User: The target is a TonB C-terminal domain-containing protein from Roseivirga, possibly just one domain of it: MKKLSLLLVIVLFASCGEEDLYIKPDGSDIQAAGIVSDDKSSSDQVFLMTEESPEFPGGMSNYNKFLRENLKYPEEAKNLGIEGNVYISFIVQETGELSDFEVVRSVGGGCDEEALRVLMDSPNWTPGKQGGKTVKTRMQIRTVFRL
The starting design is a 63-residue minibinder: QSYEERQLYEEYGVPPEIREVMEQIKQQRQAGKPDPKLERMLKGYLENNNMMDVYRAFMRMIQ

Here is the predicted structure of the unmutated complex.
């Protein structure tokens, strides 16, 4: 029965809760929201998925343009033929400011540092919204290095 | 999740929590009880994390 797996999700929330799951107002569905910090109030929550997701100003086409204009292939990586994707986790604050950067999957050859540099140089993003309020939201973006 | 799904999610770095939401959406559709708000939230997440290839592949699997 599919109902059993829904019950297990609710029980895990009550018992083990590093992750908050919450039910829509009608009580039939579960929305997932990740809490990734030791917060003691709702204002310290970090969401993973929100009703309105954080967004680079003007959308992802503008983000890709920003990368094209600012990302530099490191000379060491170029000379060694190093390619790959750098994955960076970060928080979009309620202000749209980016923080808490972490390279979660590296390439090396200077690529990790260059991906961080460009992302840290980003303008403020439009913050995520949940329940009509701006909230801290965790994002994860890959930066492609291909020769 | 199939082998192809896991490879795609791993390639794009889809977090486990998001994979759980995707599984919930799949089960909701199989039960004839889709949740349009949750699906819209997933689409927004994947779009703004530059993962629209993941979203399109997922929708083909559950359609």
């Amino acid at each position: 029965m599919k109902k059993l797996s829904l019950l297990l999700v609710i029980v895990l929330f009550a018992s083990c809760g590093e992750e908050d799951l919450y039910i829509k107002p009608d009580g039939s569905d579960i929305q997932a929201a990740g809490i990734v910090s030791d917060d003691k109030s709702s204002s310290d929550q970090v969401f993973l998925m929100t009703e309105e997701s954080p967004e680079f100003p003007g959308g992802m086409s503008n983000y890709n343009k920003f990368l094209r204009e600012n990302l530099k292939y490191p000379e060491e990586a170029k000379n060694l033929g190093i390619e790959g994707n750098v994955y960076i986790s970060f928080i979009v604050q309620e202000t749209g400011e980016l923080s808490d950067f972490e390279v979660v999957r590296s390439v090396g050859g200077g690529c990790d540092e260059e991906a961080l540099r460009v992302l840290m140089d980003s303008p403020n993003w439009t913050p995520g919204k949940q329940g009509g309020k701006t909230v801290k939201t965790r994002m994860q973006i890959r930066t492609v290095f291909r020769l | 999740q199939s082998y192809e799904e896991r490879q795609l999610y791993e390639e794009y770095g889809v977090p486990p929590e998001i994979r759980e939401v995707m599984e919930q959406i799949k089960q909701q559709r199989q039960a004839g009880k889709p949740d349009p708000k949750l699906e819209r939230m997933l689409k927004g997440y994947l779009e703004n994390n530059n993962m629209m290839d993941v979203y399109r592949a997922f929708m083909r699997m559950i359609q």
Where does it sit?

Reply: Its helices lie against a target loop running from Leu48 to Glu55, and it also reaches target strand residues Tyr87, Arg105 and Met139 through Arg142. All structures and binding effects here are computed, not measured in a laboratory.

User: Binder Tyr45 rests on target Leu48 and Met49, while binder Asn48 touches target Ser53 through Glu55 and hydrogen-bonds to Pro54's backbone. How would tyrosine 45 to leucine with asparagine 48 to arginine change the interaction?

Reply: It is predicted to weaken it greatly. No reliable bound arrangement emerges. Losing the ring or the amide could be responsible, but the pair doesn't separate them.

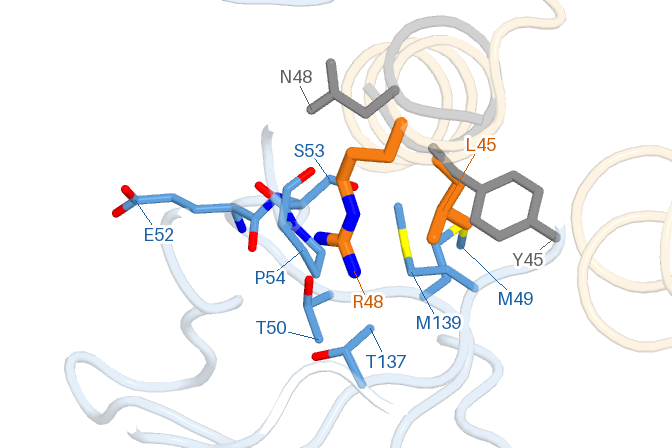
Leu45 and Arg48 overlaid on the earlier pose near target Met49 and Pro54, with old side chains gray, new ones orange and target residues blue. These views use one predicted model apiece and draw its polar contacts as dashes; the discussion ignores those that don't recur across predictions.

User: Met41, in the binder's third helix, lies against target Met49, Thr50 and Glu51. Is predicted binding stronger or weaker with methionine 41 to leucine?

Reply: Much weaker, by prediction. The binder shifts, and Leu41 meets target Ile30 instead. A branched side chain probably can't follow the loop as flexible methionine does.

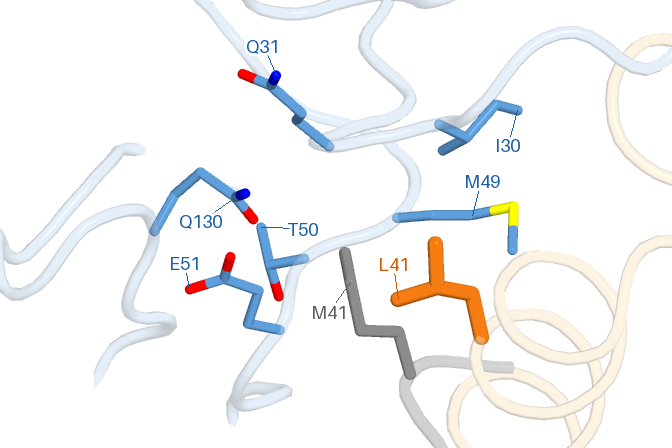
Methionine 41 to leucine, with target Ile30, Met49, Thr50 and Glu51.

User: Would tyrosine 45 to aspartate, replacing the ring on target Leu48 and Met49, be expected to raise or lower binding?

Reply: Neither; predicted binding is about unchanged. Asp45 keeps only Met49, and the binder resettles with different backbone hydrogen bonds to target Tyr87 and Arg105, which may compensate. The starting design remains the current lead.

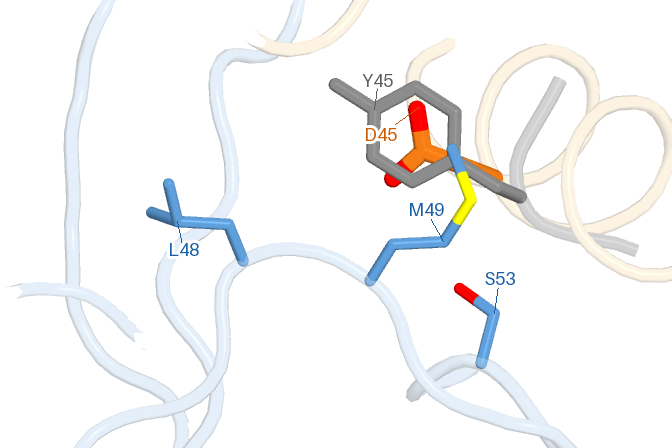
Tyrosine 45 to aspartate, with target Leu48, Met49 and Ser53.

User: Binder Glu11 makes a backbone hydrogen bond to target Tyr87, and binder Glu17 touches target Leu48. What would glutamate 11 to arginine plus glutamate 17 to tyrosine do?

Reply: They are predicted to weaken binding. Tyr17 stays on Leu48 and Arg11's backbone bonds to target Arg105, but binder Glu10 loses its salt bridge there. Positive charge near Arg105 may be unfavorable, though neither substitution is isolated.

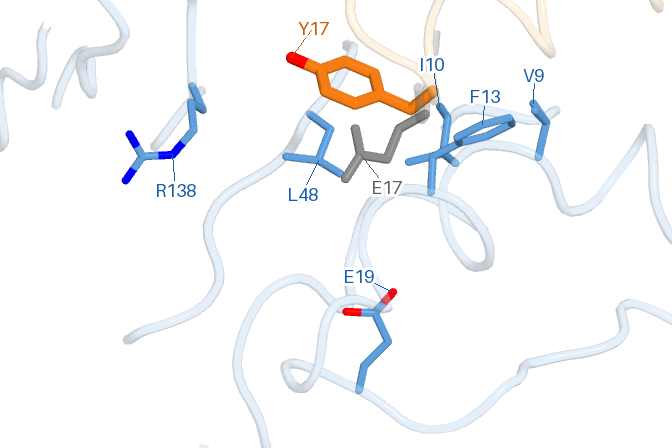
Glutamate 17 to tyrosine, with target Leu48 and Arg138.

User: Ile18, in the binder's second helix, sits on target Leu48 and Met49. Stronger or weaker with isoleucine 18 to valine?

Reply: Neither; about equal in the predictions. Valine reaches both residues from a shifted pose, so a slightly smaller hydrophobic group seems sufficient.

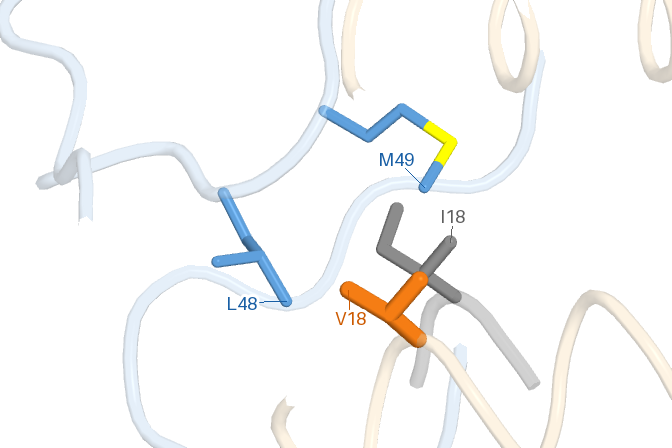
Isoleucine 18 to valine, with target Leu48 and Met49.

User: Binder Pro15 grazes target Leu48, beside Glu17. Would proline 15 to methionine with glutamate 17 to asparagine be predicted to raise or lower binding?

Reply: Neither, most likely. Met15 lies against target Leu48 and Gln140, and Asn17 keeps Leu48. Losses elsewhere, including binder Glu10's salt bridge, may offset the added packing.

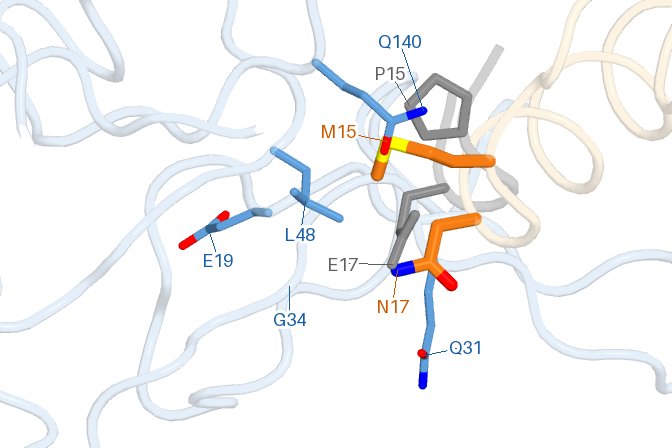
Proline 15 to methionine and glutamate 17 to asparagine, with target Leu48 and Gln140.

User: Asp35, in a binder loop, has no lasting target contact. How would aspartate 35 to glutamate change things?

Reply: It isn't expected to change binding. The pose moves, but glutamate keeps the same charge and also finds no steady partner.

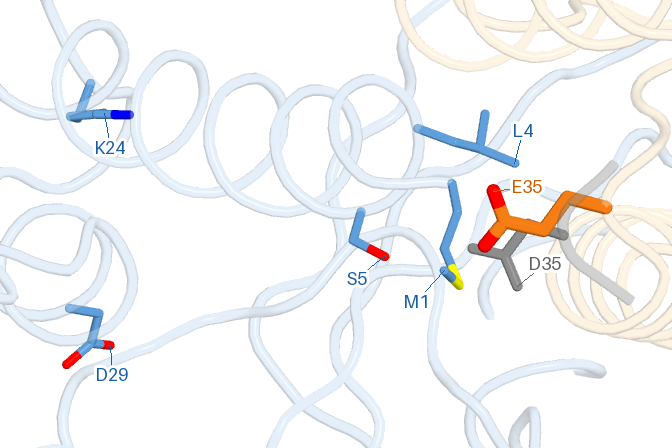
Aspartate 35 to glutamate, with target Lys24 and Asp29.

User: Binder Glu11 bonds to target Tyr87, and binder Tyr12 leans on target Arg142. Stronger or weaker with glutamate 11 to aspartate and tyrosine 12 to alanine?

Reply: Stronger, by prediction, and this variant becomes the current lead. Asp11 makes a backbone hydrogen bond to target Arg105, and Ala12 makes one to Tyr87. Binder Pro15 and Asn49 gain packing on target Gln140. Smaller side chains may let this segment settle against the strands, but similar contacts appear in variants that don't improve, so the explanation is incomplete.

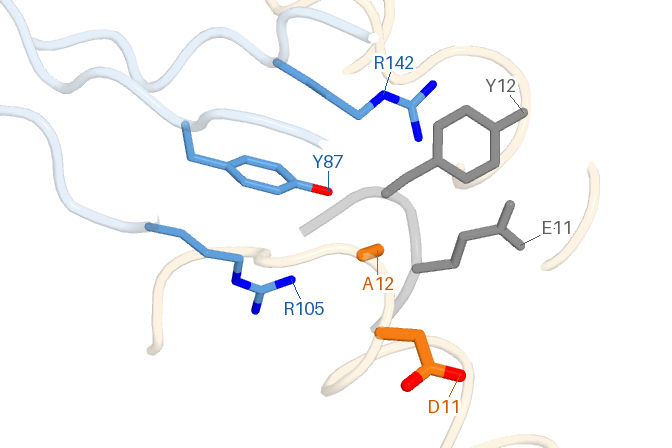
Glutamate 11 to aspartate and tyrosine 12 to alanine, with target Tyr87, Arg105 and Arg142.

User: In the current lead, binder Tyr45 rests only on target Met49. Would tyrosine 45 to methionine be expected to raise or lower binding?

Reply: Lower it sharply, most likely. The modelled complex has no dependable pose. Hydrophobicity alone seems insufficient here, though the contacts don't explain why aspartate is tolerated in the starting design.

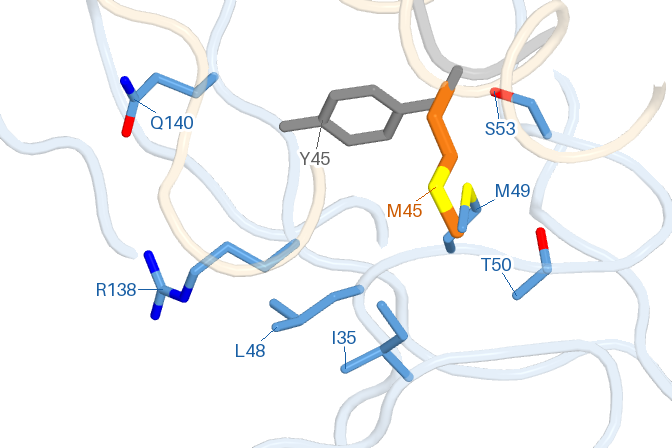
Tyrosine 45 to methionine, overlaid on the earlier pose near target Leu48 and Met49.

User: Tyr9, in the binder's first helix, makes no steady target contact. How would tyrosine 9 to leucine affect the interaction?

Reply: It is predicted to strengthen it, so the substitution is carried forward. Leu9 has no steady contact either, but binder Gly13 takes over the backbone bond to target Tyr87, and binder Asn49 gains a hydrogen bond to target Ile141's backbone. The effect is presumably indirect, perhaps through how the helix sits.

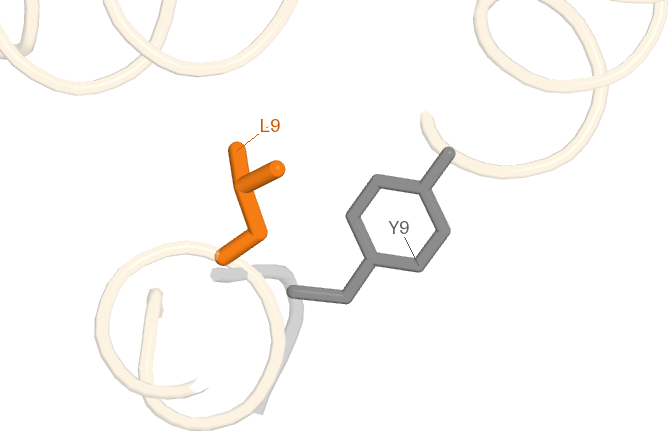
Tyrosine 9 to leucine, with the old binder overlaid on the new pose and no target residue near enough to draw.

User: Binder Gln24 touches target Asp29 and hydrogen-bonds to target Ile30's backbone. Stronger or weaker with glutamine 24 to glutamate?

Reply: Neither; the predictions are about equal. Glu24 loses both contacts, suggesting that they contribute little. The current lead stays.

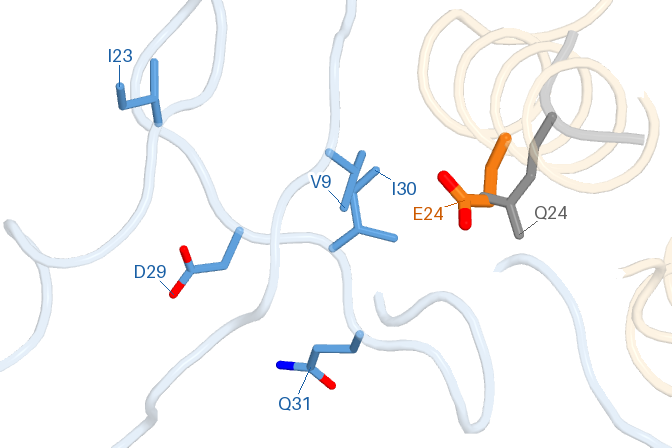
Glutamine 24 to glutamate, with target Asp29 and Ile30.

User: Would isoleucine 18 to tyrosine, at the binder's contact with target Leu48 and Met49, be predicted to raise or lower binding?

Reply: It is expected to lower it greatly. Tyr18 keeps both contacts and even hydrogen-bonds to Leu48's backbone, but the binder shifts and Gly13 loses target Tyr87. Since valine is tolerated, the ring is probably too bulky.

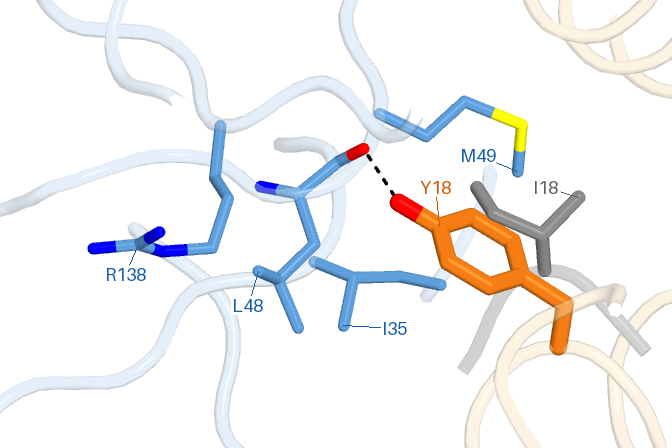
Isoleucine 18 to tyrosine, with target Leu48 and Met49.

User: Binder Tyr45 sits on target Met49, and binder Glu47 just brushes target Met60. How would tyrosine 45 to leucine with glutamate 47 to isoleucine change predicted binding?

Reply: They would weaken it severely, by prediction, leaving no convincing pose. Leu45 is common to two such variants, which makes it a suspect, but it never appears alone.

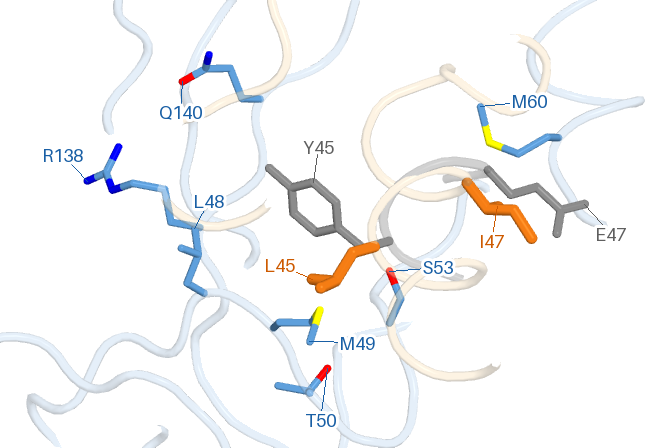
Tyrosine 45 to leucine and glutamate 47 to isoleucine, overlaid on the earlier pose near target Met49 and Met60.

User: Binder Asn48 now hydrogen-bonds to target Ser53 and Pro54's backbone, and touches target Glu55 and Met60. Stronger or weaker with asparagine 48 to lysine?

Reply: Weaker, in the predictions. Lysine touches all these residues but loses the hydrogen bonds, and forms no salt bridge with Glu55. The short amide's geometry probably matters more than a complementary charge.

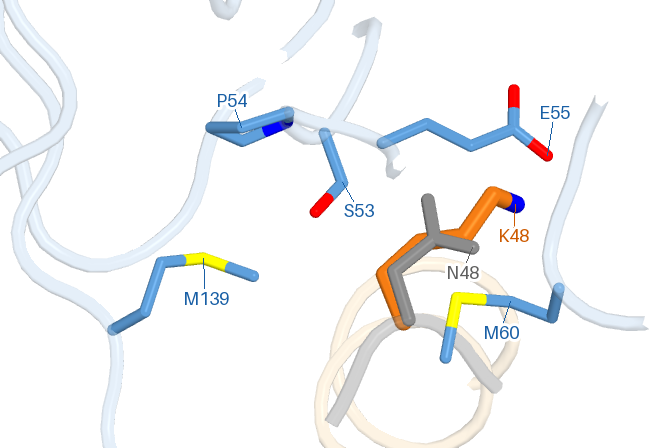
Asparagine 48 to lysine, with target Ser53, Pro54, Glu55 and Met60.

User: With binder Glu47 skimming target Met60 and Asn48 bonded to the target loop, would glutamate 47 to tyrosine plus asparagine 48 to histidine be expected to raise or lower binding?

Reply: Lower it, most likely. Tyr47 settles on Met60, while His48 touches target Ser53 and Glu55 without asparagine's hydrogen bonds. That loss fits the lysine result, though tyrosine may contribute.

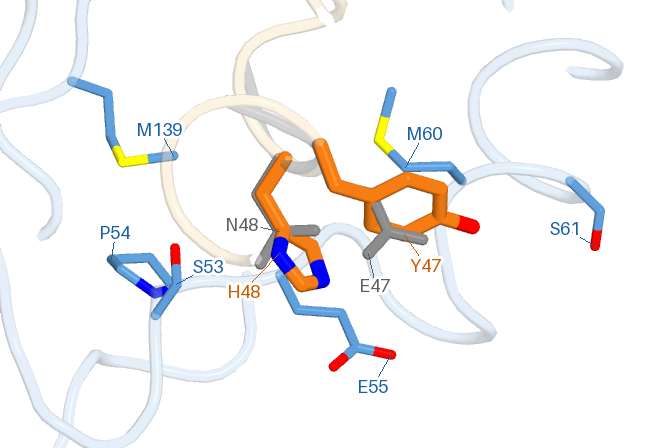
Glutamate 47 to tyrosine and asparagine 48 to histidine, with target Ser53, Glu55 and Met60.

User: Asn50, in a binder loop, hydrogen-bonds to target Arg142 through both backbone and side chain. What would asparagine 50 to serine do?

Reply: It is expected to weaken binding. The pose shifts, and only the bond from the binder's backbone survives. Serine is probably too short to reach Arg142's backbone.

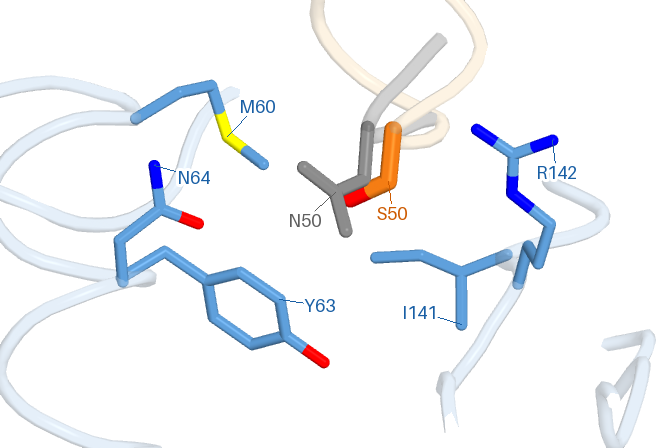
Asparagine 50 to serine, with target Ile141 and Arg142.

User: Stronger or weaker with asparagine 48 to tryptophan, replacing the amide bonded to target Ser53 and Pro54?

Reply: Far weaker, by prediction. Trp48 spreads across target residues including Phe56, Met60, Trp125 and Met139, but the hydrogen bonds vanish and binder Asn49 loses its packing on Met139. The ring seems to gain surface by displacing the binder.

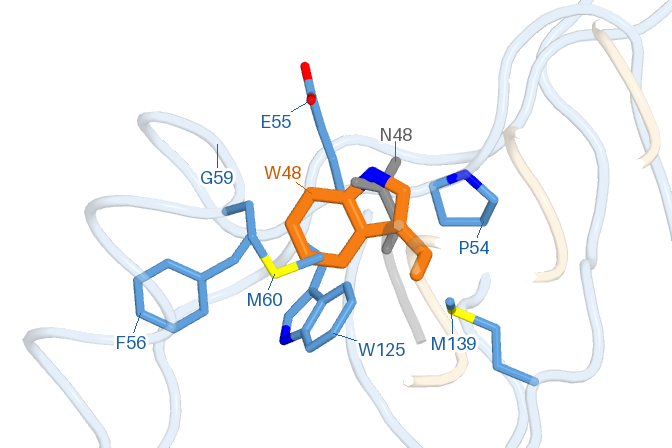
Asparagine 48 to tryptophan, with target Phe56, Met60, Trp125 and Met139.

User: Binder Leu42 now only grazes target Met49. Would leucine 42 to asparagine be predicted to raise or lower binding?

Reply: Lower it, most likely. Asn42 does contact Met49, but binder Asn49 loses its hold on target Ile141. Leucine may support the binder's helical packing, which a polar residue with low helix propensity would disturb.

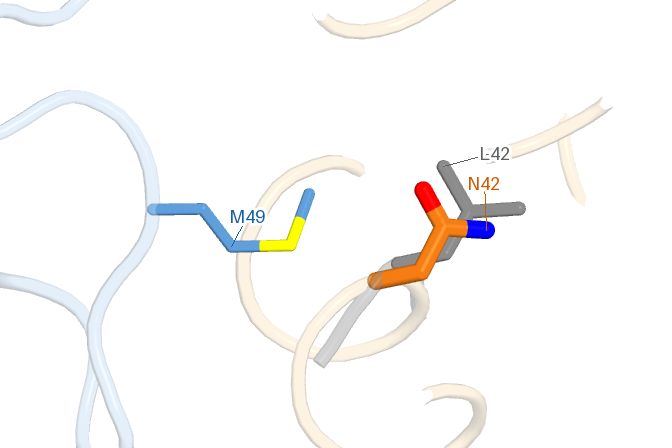
Leucine 42 to asparagine, with target Met49.

User: Gly13, in a binder loop, makes backbone hydrogen bonds to target Tyr87 and Gln140. How would glycine 13 to glutamate change the interaction?

Reply: It is predicted to strengthen it, making this variant the current lead. Glu13 keeps those bonds and adds packing on target Tyr87 and Arg105, while binder Met51 regains Tyr87. The side chain probably fills unused space. Its negative charge may also suit Arg105, although no salt bridge appears.

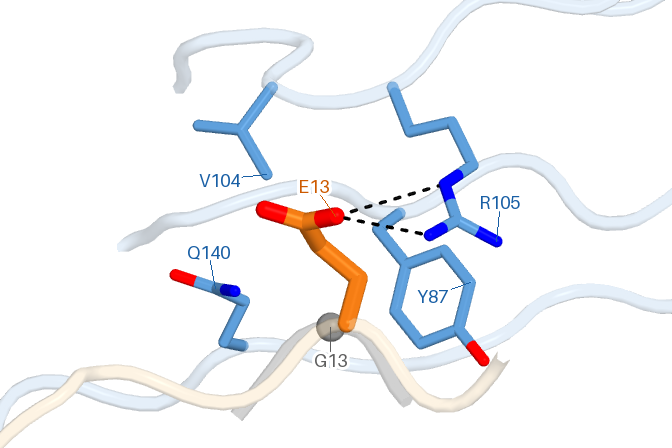
Glycine 13 to glutamate, with target Tyr87, Arg105 and Gln140.

User: Which design is best overall?

Reply: That variant, which carries Leu9, Asp11, Ala12 and Glu13. It is predicted to bind far better than the start, with a confidently modelled interface.
Its sequence is: QSYEERQLLEDAEVPPEIREVMEQIKQQRQAGKPDPKLERMLKGYLENNNMMDVYRAFMRMIQ

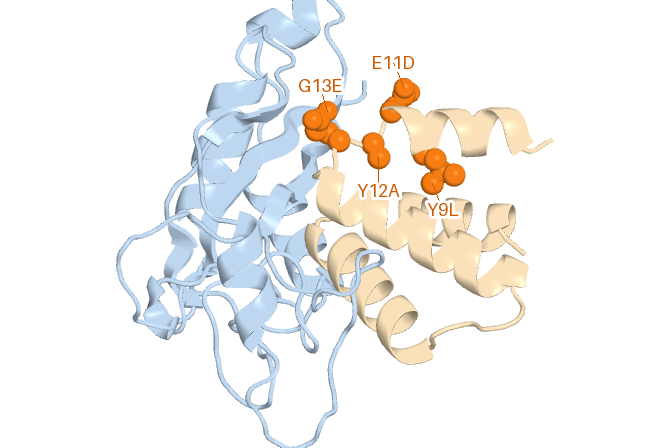
The final complex, with the target pale blue, the binder pale orange and side chains that differ from the start as orange spheres.

User: What does this target want from a binder?

Reply: The predictions favor covering target Leu48 and Met49 with a compact hydrophobic residue at binder position 18, and the loop from Met49 to Glu51 with methionine at 41. Tyrosine is the safest choice at 45, with leucine nearby at 42.

They also favor asparagines at binder positions 48 through 50, which hydrogen-bond to target Ser53 and the backbone of Pro54 and Gln140 through Arg142. Near target Tyr87 and Arg105, they favor backbone hydrogen bonds and glutamate at 13, preceded by the Asp11 and Ala12 pair, with leucine at 9.

Binder positions 24 and 35 tolerate conservative changes. The predictions argue against tyrosine at 18, leucine at 41, asparagine at 42, methionine and probably leucine at 45, larger residues at 48 and serine at 50. Added contact seems of little value when it costs the hydrogen bonds that position the binder.